Mutations in a minibinder against a lytic transglycosylase domain-containing protein

The target was a lytic transglycosylase domain-containing protein from Pseudomonadota.

Target sequence: VDSWVARQPPAKQKLVTMLRHAAKHHKVDARLVLAIAIAESNLNSRAVSPKNAQGLMQLIPETQQRFGVTRPFDPAQNIKGGVSYLKWLDRRFDGDWILISAAYNAGEKAVERYGGIPPYDETQEYVKRVLYFAGHKQP

Starting binder sequence: MSEEELREFFRLTSEAYRLYRRYKSSEDLSPEERERLRRLYREALGYIKDSLFGGLSREEAKRAIRRLIGSVKNPKLRRKLRQIFRIFLGE

Structure prediction before any mutation:
Amino acid sequence: VDSWVARQPPAKQKLVTMLRHAAKHHKVDARLVLAIAIAESNLNSRAVSPKNAQGLMQLIPETQQRFGVTRPFDPAQNIKGGVSYLKWLDRRFDGDWILISAAYNAGEKAVERYGGIPPYDETQEYVKRVLYFAGHKQP
Amino acid sequence: MSEEELREFFRLTSEAYRLYRRYKSSEDLSPEERERLRRLYREALGYIKDSLFGGLSREEAKRAIRRLIGSVKNPKLRRKLRQIFRIFLGE
């Protein structure tokens, strides 16, 4: 991941710095935070999904309201909201990155309902991508 | 890895989580024992994750988890960990 980051344009490198600072501030592992942001938007602060997930960490309106995000395309607010949600998930799932990333994608209620990773192909592929980015970043 | 291998991996980790969740809420564990169980569970999952990405073979991950469990002196925690990961270990 570090070599991948070094090859990115300066604007994306600045977003990585912001993500790492927010991770440290919220006491969430920066590897997980960066992996989720890459998996969600490829560090595109203007991203919009068909389901109206918005910005760098792809926050849906419910999550935005829950974590006080009023300007979802502002990278600072989006990162704060997304990392706050990740911290909540980290506490909820005892630091289990598999379940944290599954919940980030499918919602924590789905993970709770199924007692684990939901049987959704999209969610399982998402978790694999997040773990791949987070697991291969150590030189 | 194939879709079938990925589904099996997530099925195994979901089973581990279901048992872990039950045991972490058990009244027979002190708060210190619960925190110790959480740390050991996360470490064992780390070995399983490493086997997914080729950093360890599946057999190497099994050996690492067995060694981790064997190092636990508290017999309640040792038994619970063995149960949590029994399917992955083939036991």

Binding was never measured; every structure and outcome described here came from a computational prediction.

1. The mutation Y20->D replaced a tyrosine in the binder's first helix that lay against target D94 and hydrogen-bonded to it. Next to the starting design, the first incumbent, this mutant was predicted to bind far worse, and it was discarded. It could not be placed reliably on the target. Probably the mutation both removed a useful contact and brought two repelling carboxylates together.

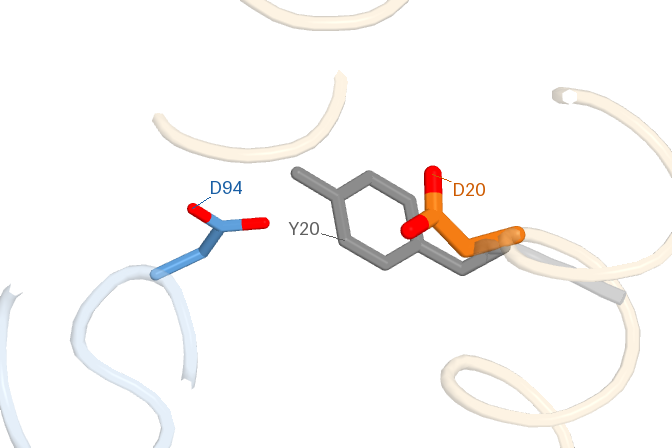
Y20->D beside target D94, with the old side chain in gray, the new one in orange and the target in blue. The close-ups each come from a single predicted structure, whose polar contacts are dashed; the text counts only contacts that most of the models share.

2. Here R42->Y was examined, at an arginine in the binder's second helix that rested on target loop residues D94 and G95. Predicted binding was diminished, so the arginine stayed. No dependable binding arrangement emerged, but a neutral, rigid ring plausibly suited this acidic loop less than a flexible, positive side chain did.

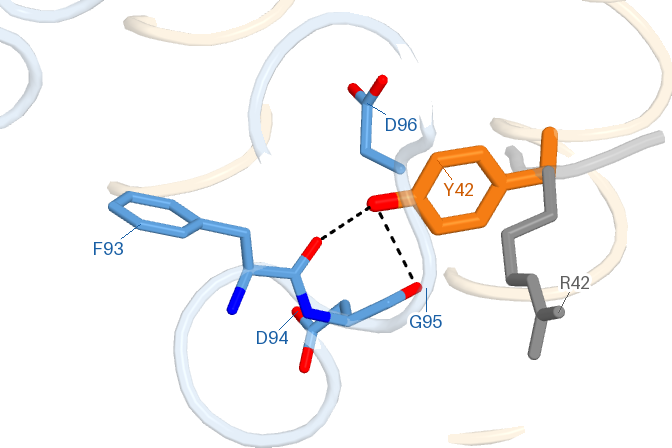
R42->Y with target F93, D94, G95 and D96.

3. L45->D changed a second-helix leucine that touched target D96. When introduced into the binder, it impaired modelled binding and was dropped. The mutant's position on the target was uncertain, although repulsion between the new aspartate and target D96 offered a likely explanation.

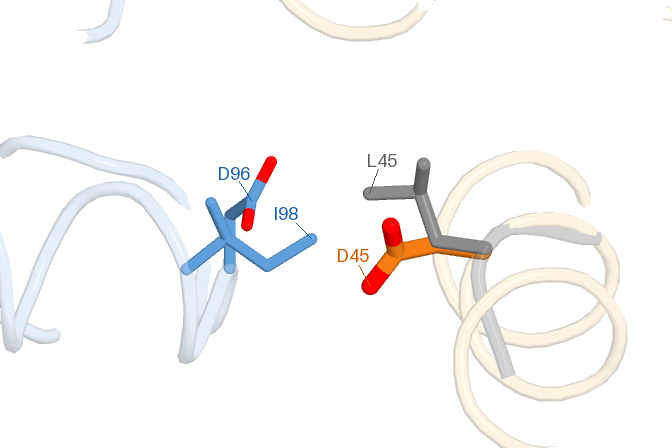
L45->D laid onto the earlier design's pose, with target D96 and I98.

4. T13->Y enlarged a first-helix threonine that contacted target I98. According to the prediction, this mutant bound far better than the incumbent, and it took over that role. The tyrosine lay against target D96, I98 and I117 and hydrogen-bonded to D96. Binder S14 gained contact with target G116, and binder R18 bonded to the backbone of target Y114. In exchange, binder F9 left target I98, binder Y20 left target D94, and binder E3 approached the similarly charged target D121. Tyrosine probably suited this mixed surface because its ring could cover the isoleucines while its hydroxyl served the aspartate.

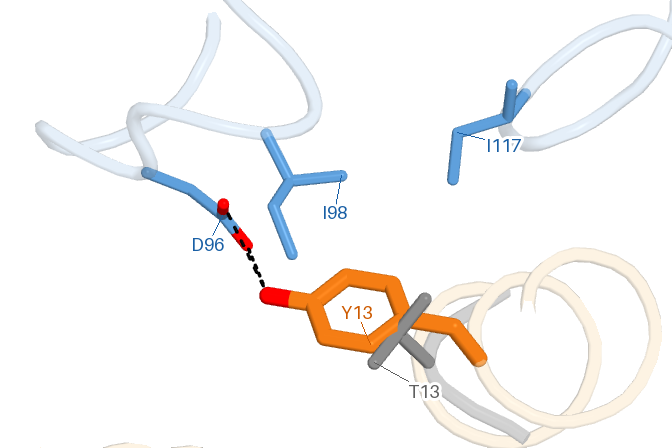
T13->Y with target D96, I98 and I117.

5. F10->Q replaced a first-helix phenylalanine nestled among target I98, I117, Q124 and V127. As a result, predicted affinity fell sharply, and the incumbent stood. The mutant had no trustworthy placement from which to read contacts. A polar amide was presumably a poor substitute for an aromatic ring on this largely hydrophobic patch.

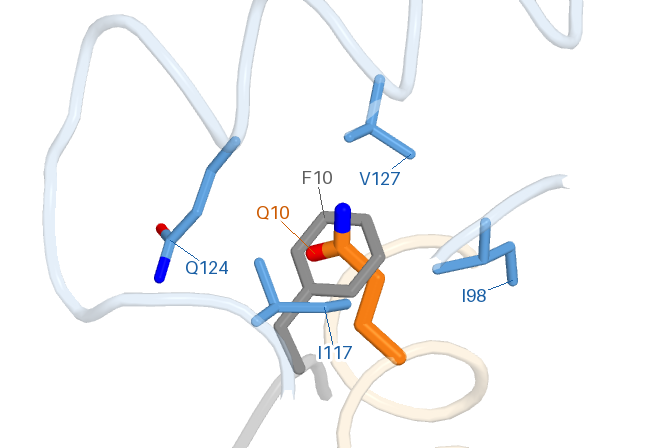
F10->Q with target I98, I117, Q124 and V127.

6. Y13->N shortened the binder side chain that spanned target D96, I98 and I117. With asparagine in place, computed binding was weaker than for the incumbent, so tyrosine was retained. Asparagine kept the hydrogen bond to D96 and the contact with I98, but no longer packed against D96 or I117. The binder also shifted: among other changes, its R7 lost a salt bridge to target D121 and its E3 gained one to target K128. This suggested that the ring's broad coverage mattered beyond the hydrogen bond alone.

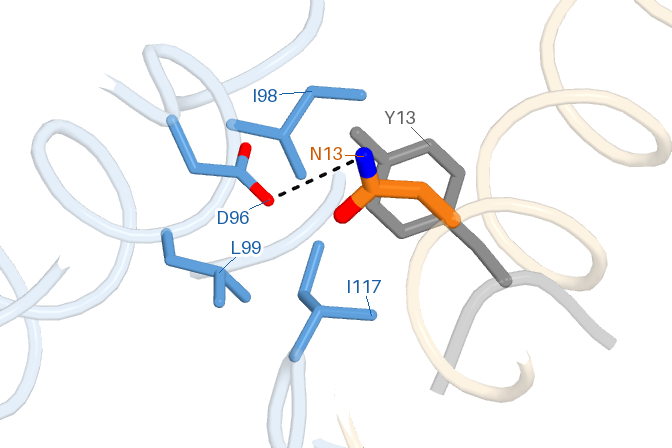
Y13->N with target D96, I98, L99 and I117.

7. L45->R altered the second-helix leucine, which by now only grazed target D96. Next to the incumbent, this mutant was predicted to bind better, and it became the new incumbent, carrying both Y13 and R45. The arginine lay against target D96, formed a salt bridge with it and hydrogen-bonded to the backbone of target D94. Binder R42 gained a salt bridge to D94, and binder R21 bonded to the backbone of target E112. Binder E3 and L6 drew away from target D121 and Q124, respectively. Together with the aspartate result, this pointed to a preference for positive charge at position 45.

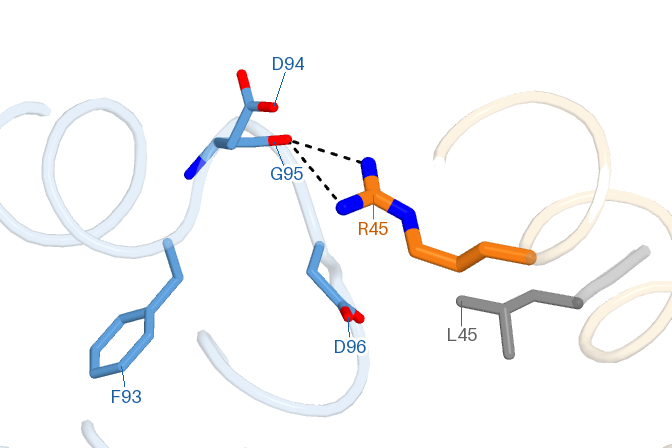
L45->R with target F93, D94, G95 and D96.

8. Here F10->W was examined, enlarging the binder ring that sat on target I98, I117, Q124 and V127. Modelled binding was diminished, and phenylalanine was kept. Tryptophan touched the same residues, and binder K49 added a hydrogen bond to target Q138, so the contacts did not explain the decline. The bulkier ring may simply have fitted the patch less comfortably.

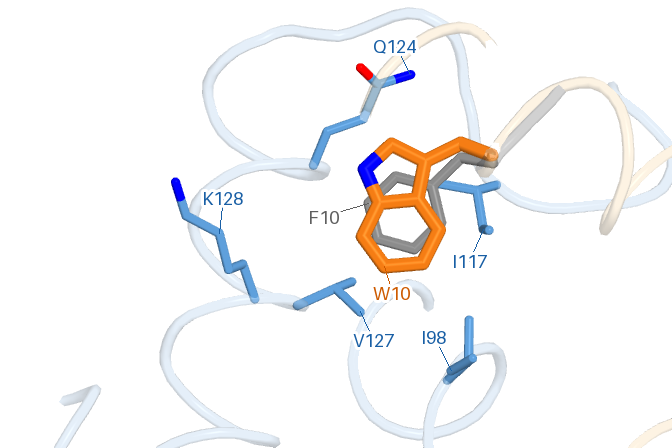
F10->W with target I98, I117, Q124, V127 and K128.

9. F53->D changed a phenylalanine in a binder loop that leaned on target K128, L131 and H136. Once introduced, it had essentially no effect on predicted binding and was not adopted. Aspartate retained only the H136 contact, and binder R21 lost its bond to target E112. The ring's contacts apparently contributed little overall.

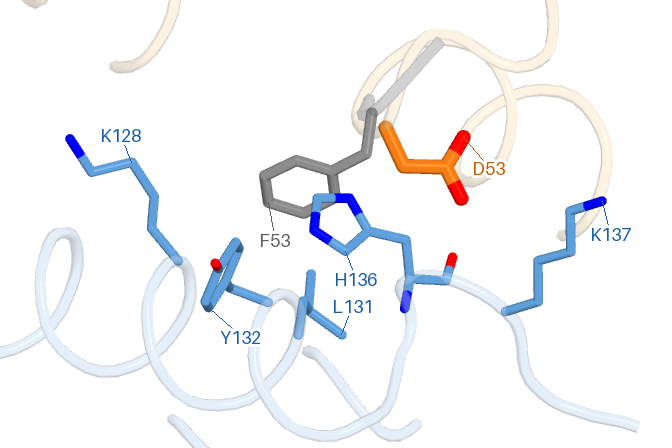
F53->D with target K128, L131, Y132, H136 and K137.

10. L19->T replaced a first-helix leucine that had no consistent contact with the target. According to the prediction, the mutant bound much like the incumbent, which remained in place. Threonine also stayed clear of the target, the probable reason why the change mattered so little.

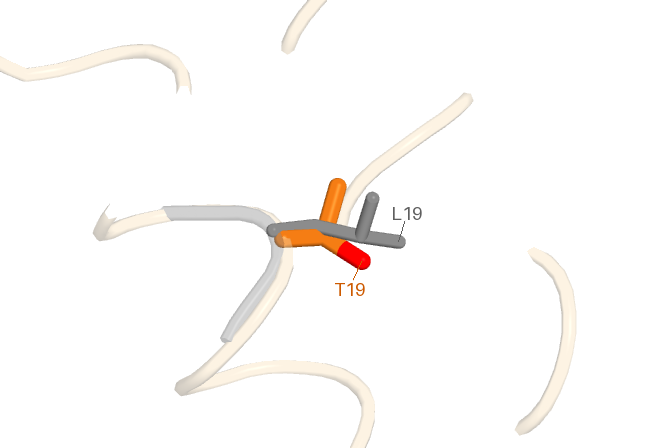
L19->T, with no target residue near enough to be drawn.

11. L77->V trimmed a leucine in the binder's fourth helix, away from the interface. After this mutation, computed affinity held, and the incumbent was unchanged. Valine made no lasting target contact either, and the binder presumably absorbed the exchange of one hydrophobic residue for another.

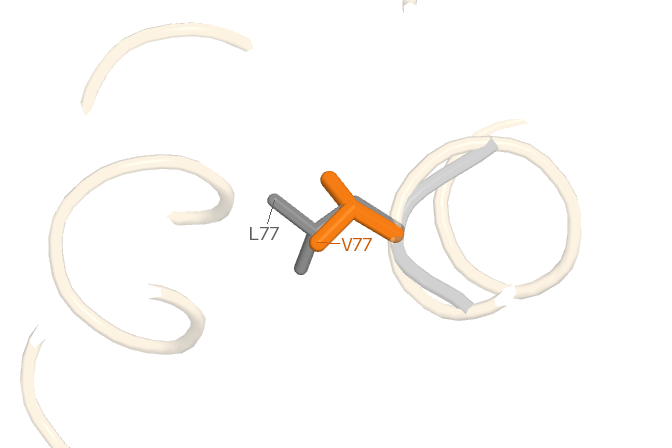
L77->V, with no target residue within drawing range.

12. K49->F replaced a second-helix lysine that just brushed target W97. With phenylalanine in place, predicted binding was about the same as for the incumbent, and lysine stayed. The ring settled against target I98, while binder Y17 lost contact with target G116. The gain and loss may have cancelled, or both may have been minor.

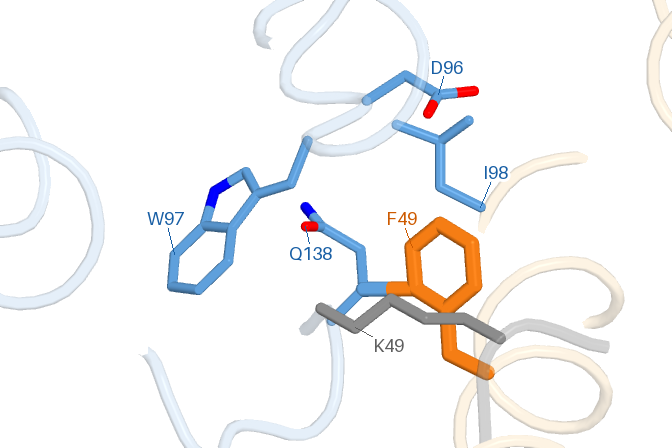
K49->F with target D96, W97, I98 and Q138.

13. R38->L removed a second-helix arginine that pressed against target D94 and formed a salt bridge with it. Compared with the incumbent, the mutant was predicted to bind far worse and was rejected. Leucine scarcely reached D94, and binder R42 lost its own salt bridge to that residue. The arginines seemed to work as a group, in which a shorter, uncharged side chain could not stand in.

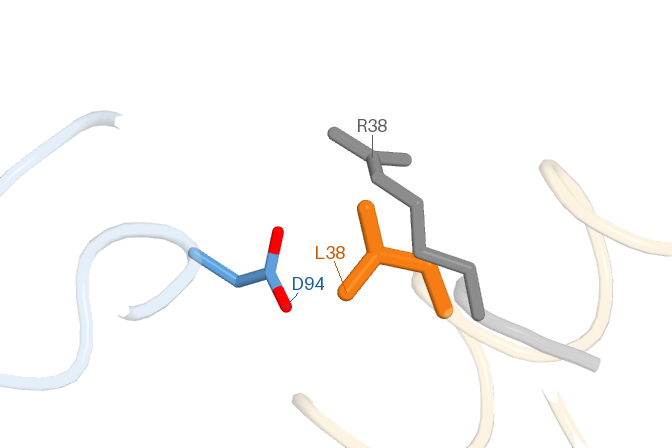
R38->L with target D94.

14. Here L6->Y was examined, at a first-helix leucine resting on target K128. Computed binding was essentially unaffected, and the mutation was not carried forward. Tyrosine kept that contact, while binder E3 formed a salt bridge with K128 and binder F10 also reached it. These additions brought no evident benefit, perhaps because contacts with a flexible surface lysine are often worth little.

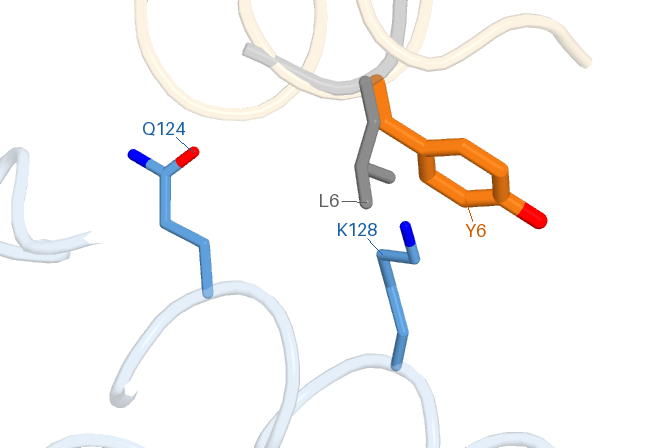
L6->Y with target Q124 and K128.

15. S14->W replaced a first-helix serine that sat against target G116 and hydrogen-bonded to the backbone of target I117. When introduced, it severely impaired predicted binding, and serine was retained. Tryptophan spread over target F93, L99, V111, E112, G115 and G116 and bonded to the G115 backbone. However, the bond to I117 disappeared, binder Y13 lost target I117, and binder Y17 lost both target glycines. Despite its many contacts, the large ring probably crowded its neighbours off the loop.

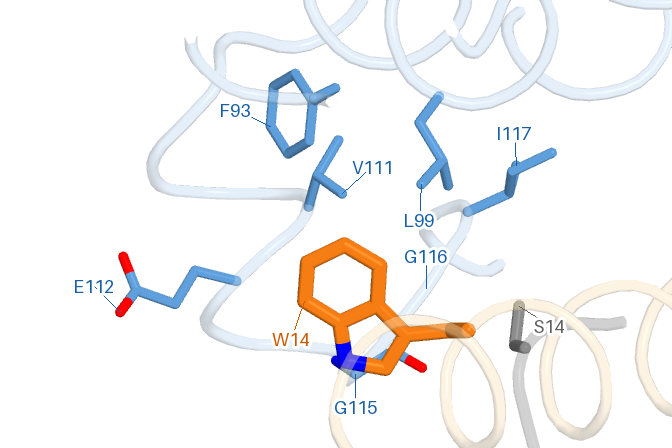
S14->W with target F93, L99, V111, E112, G115, G116 and I117.

16. R21->P changed the first-helix arginine that hydrogen-bonded to the backbone of target E112. According to the prediction, this mutant bound far worse than the incumbent, and it was set aside. Proline made no stable target contact, and the binder adopted a different pose. Because F53->D had lost the same bond without evident cost, the likelier cause was distortion of the helix by proline, which lacks a backbone amide hydrogen.

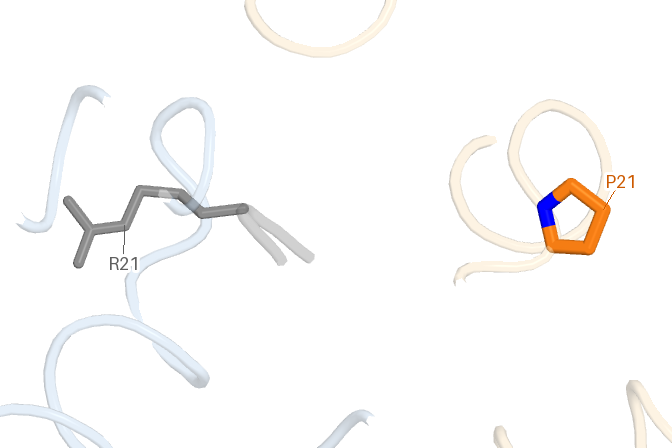
R21->P with the old binder laid onto the new pose and no target residue close enough to be drawn.

17. L6->F put a different aromatic ring in place of the binder leucine beside target K128. Following this mutation, predicted affinity held, and leucine remained. Phenylalanine touched K128, as binder F10 now did too. Like the tyrosine mutant, this suggested that position 6 tolerated a ring without profiting from it.

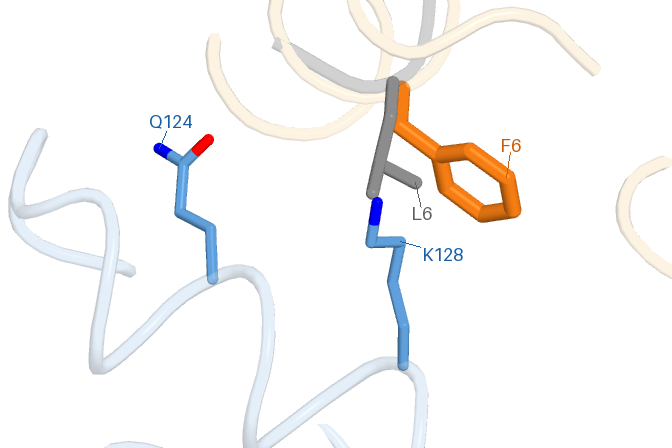
L6->F with target Q124 and K128.

18. F53->Q replaced the binder loop phenylalanine lying against target K128, L131 and H136. With glutamine in place, modelled binding roughly matched that of the incumbent, which was kept. Glutamine touched H136 and hydrogen-bonded to the L131 backbone. Binder R21 lost its bond to target E112, and binder E3 moved near the like charge of target D121. As with aspartate, the result implied that this site did not need a hydrophobic residue.

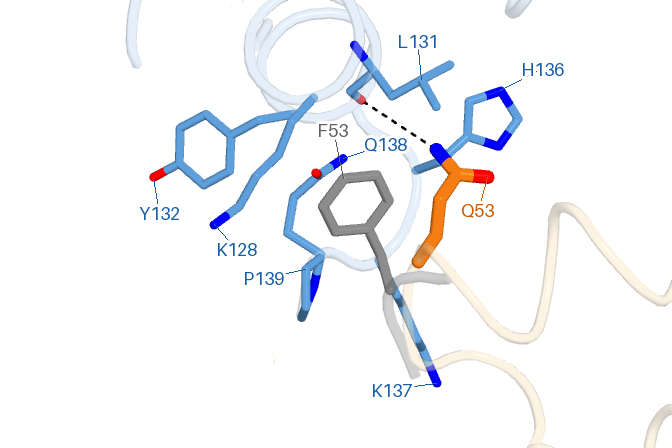
F53->Q with nearby target residues, including K128, L131, Y132 and H136.

19. R45->H exchanged the binder arginine that formed a salt bridge with target D96 and bonded to the backbone of target D94. Next to the incumbent, the mutant was predicted to bind far worse, so arginine stayed. Histidine made only glancing contact with D96, and binder R42 lost its salt bridge to D94. Being shorter and mostly uncharged at neutral pH, histidine probably lacked the reach and positive charge that leucine and aspartate had also failed to supply.

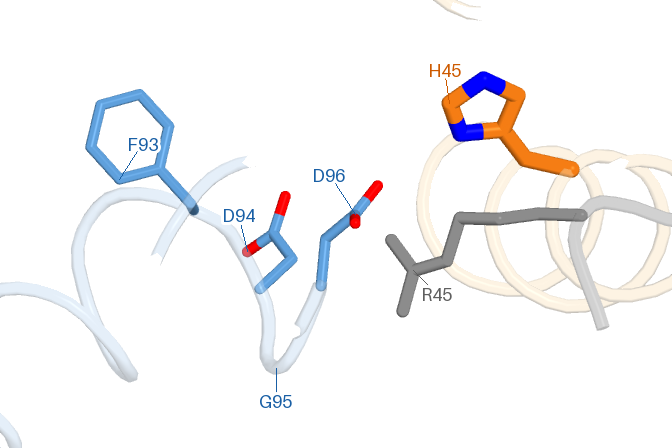
R45->H with target F93, D94, G95 and D96.

The best design overall was mutant 7, which combined T13->Y and L45->R. It was predicted to bind far better than the starting design, and its interface was modelled with confidence.

Final binder sequence: MSEEELREFFRLYSEAYRLYRRYKSSEDLSPEERERLRRLYREARGYIKDSLFGGLSREEAKRAIRRLIGSVKNPKLRRKLRQIFRIFLGE

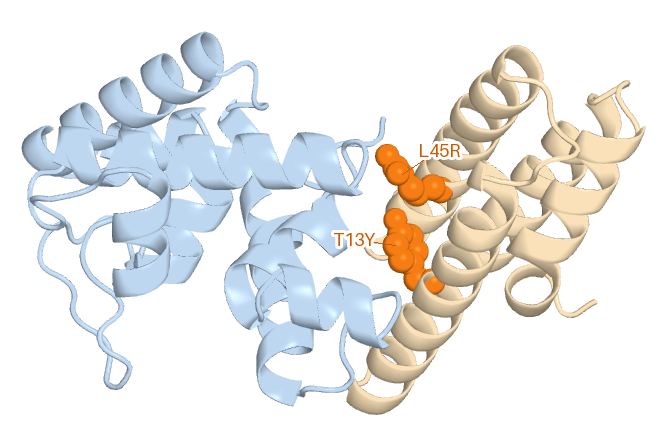
The whole final complex, with the target in pale blue, the binder in pale orange and the side chains from T13->Y and L45->R as orange spheres.

Against this target, the predictions favored long, positive side chains facing the acidic loop at D94 and D96. Binder R38, R42 and R45 filled that role from the second helix, and every replacement tried for one of these arginines lowered predicted binding. On the target's hydrophobic patch around I98 and I117, they favored well-fitted aromatic rings: phenylalanine at binder position 10, and tyrosine at 13, where it could also bond to target D96.

Along the target stretch from E112 to I117, the favored design had a small hydrogen-bonding serine at position 14 and a helix-compatible arginine at 21. Binder Y17 and R18 also engaged this stretch, and binder R7 paired with target D121, although none of these three was mutated. Binder positions 6, 19, 49, 53 and 77 accepted the substitutions tried without clear gain. The predictions argued against acidic residues facing the aspartate loop, shorter replacements for the arginines there, a polar or oversized residue at 10, bulk at 14 and proline within the first helix.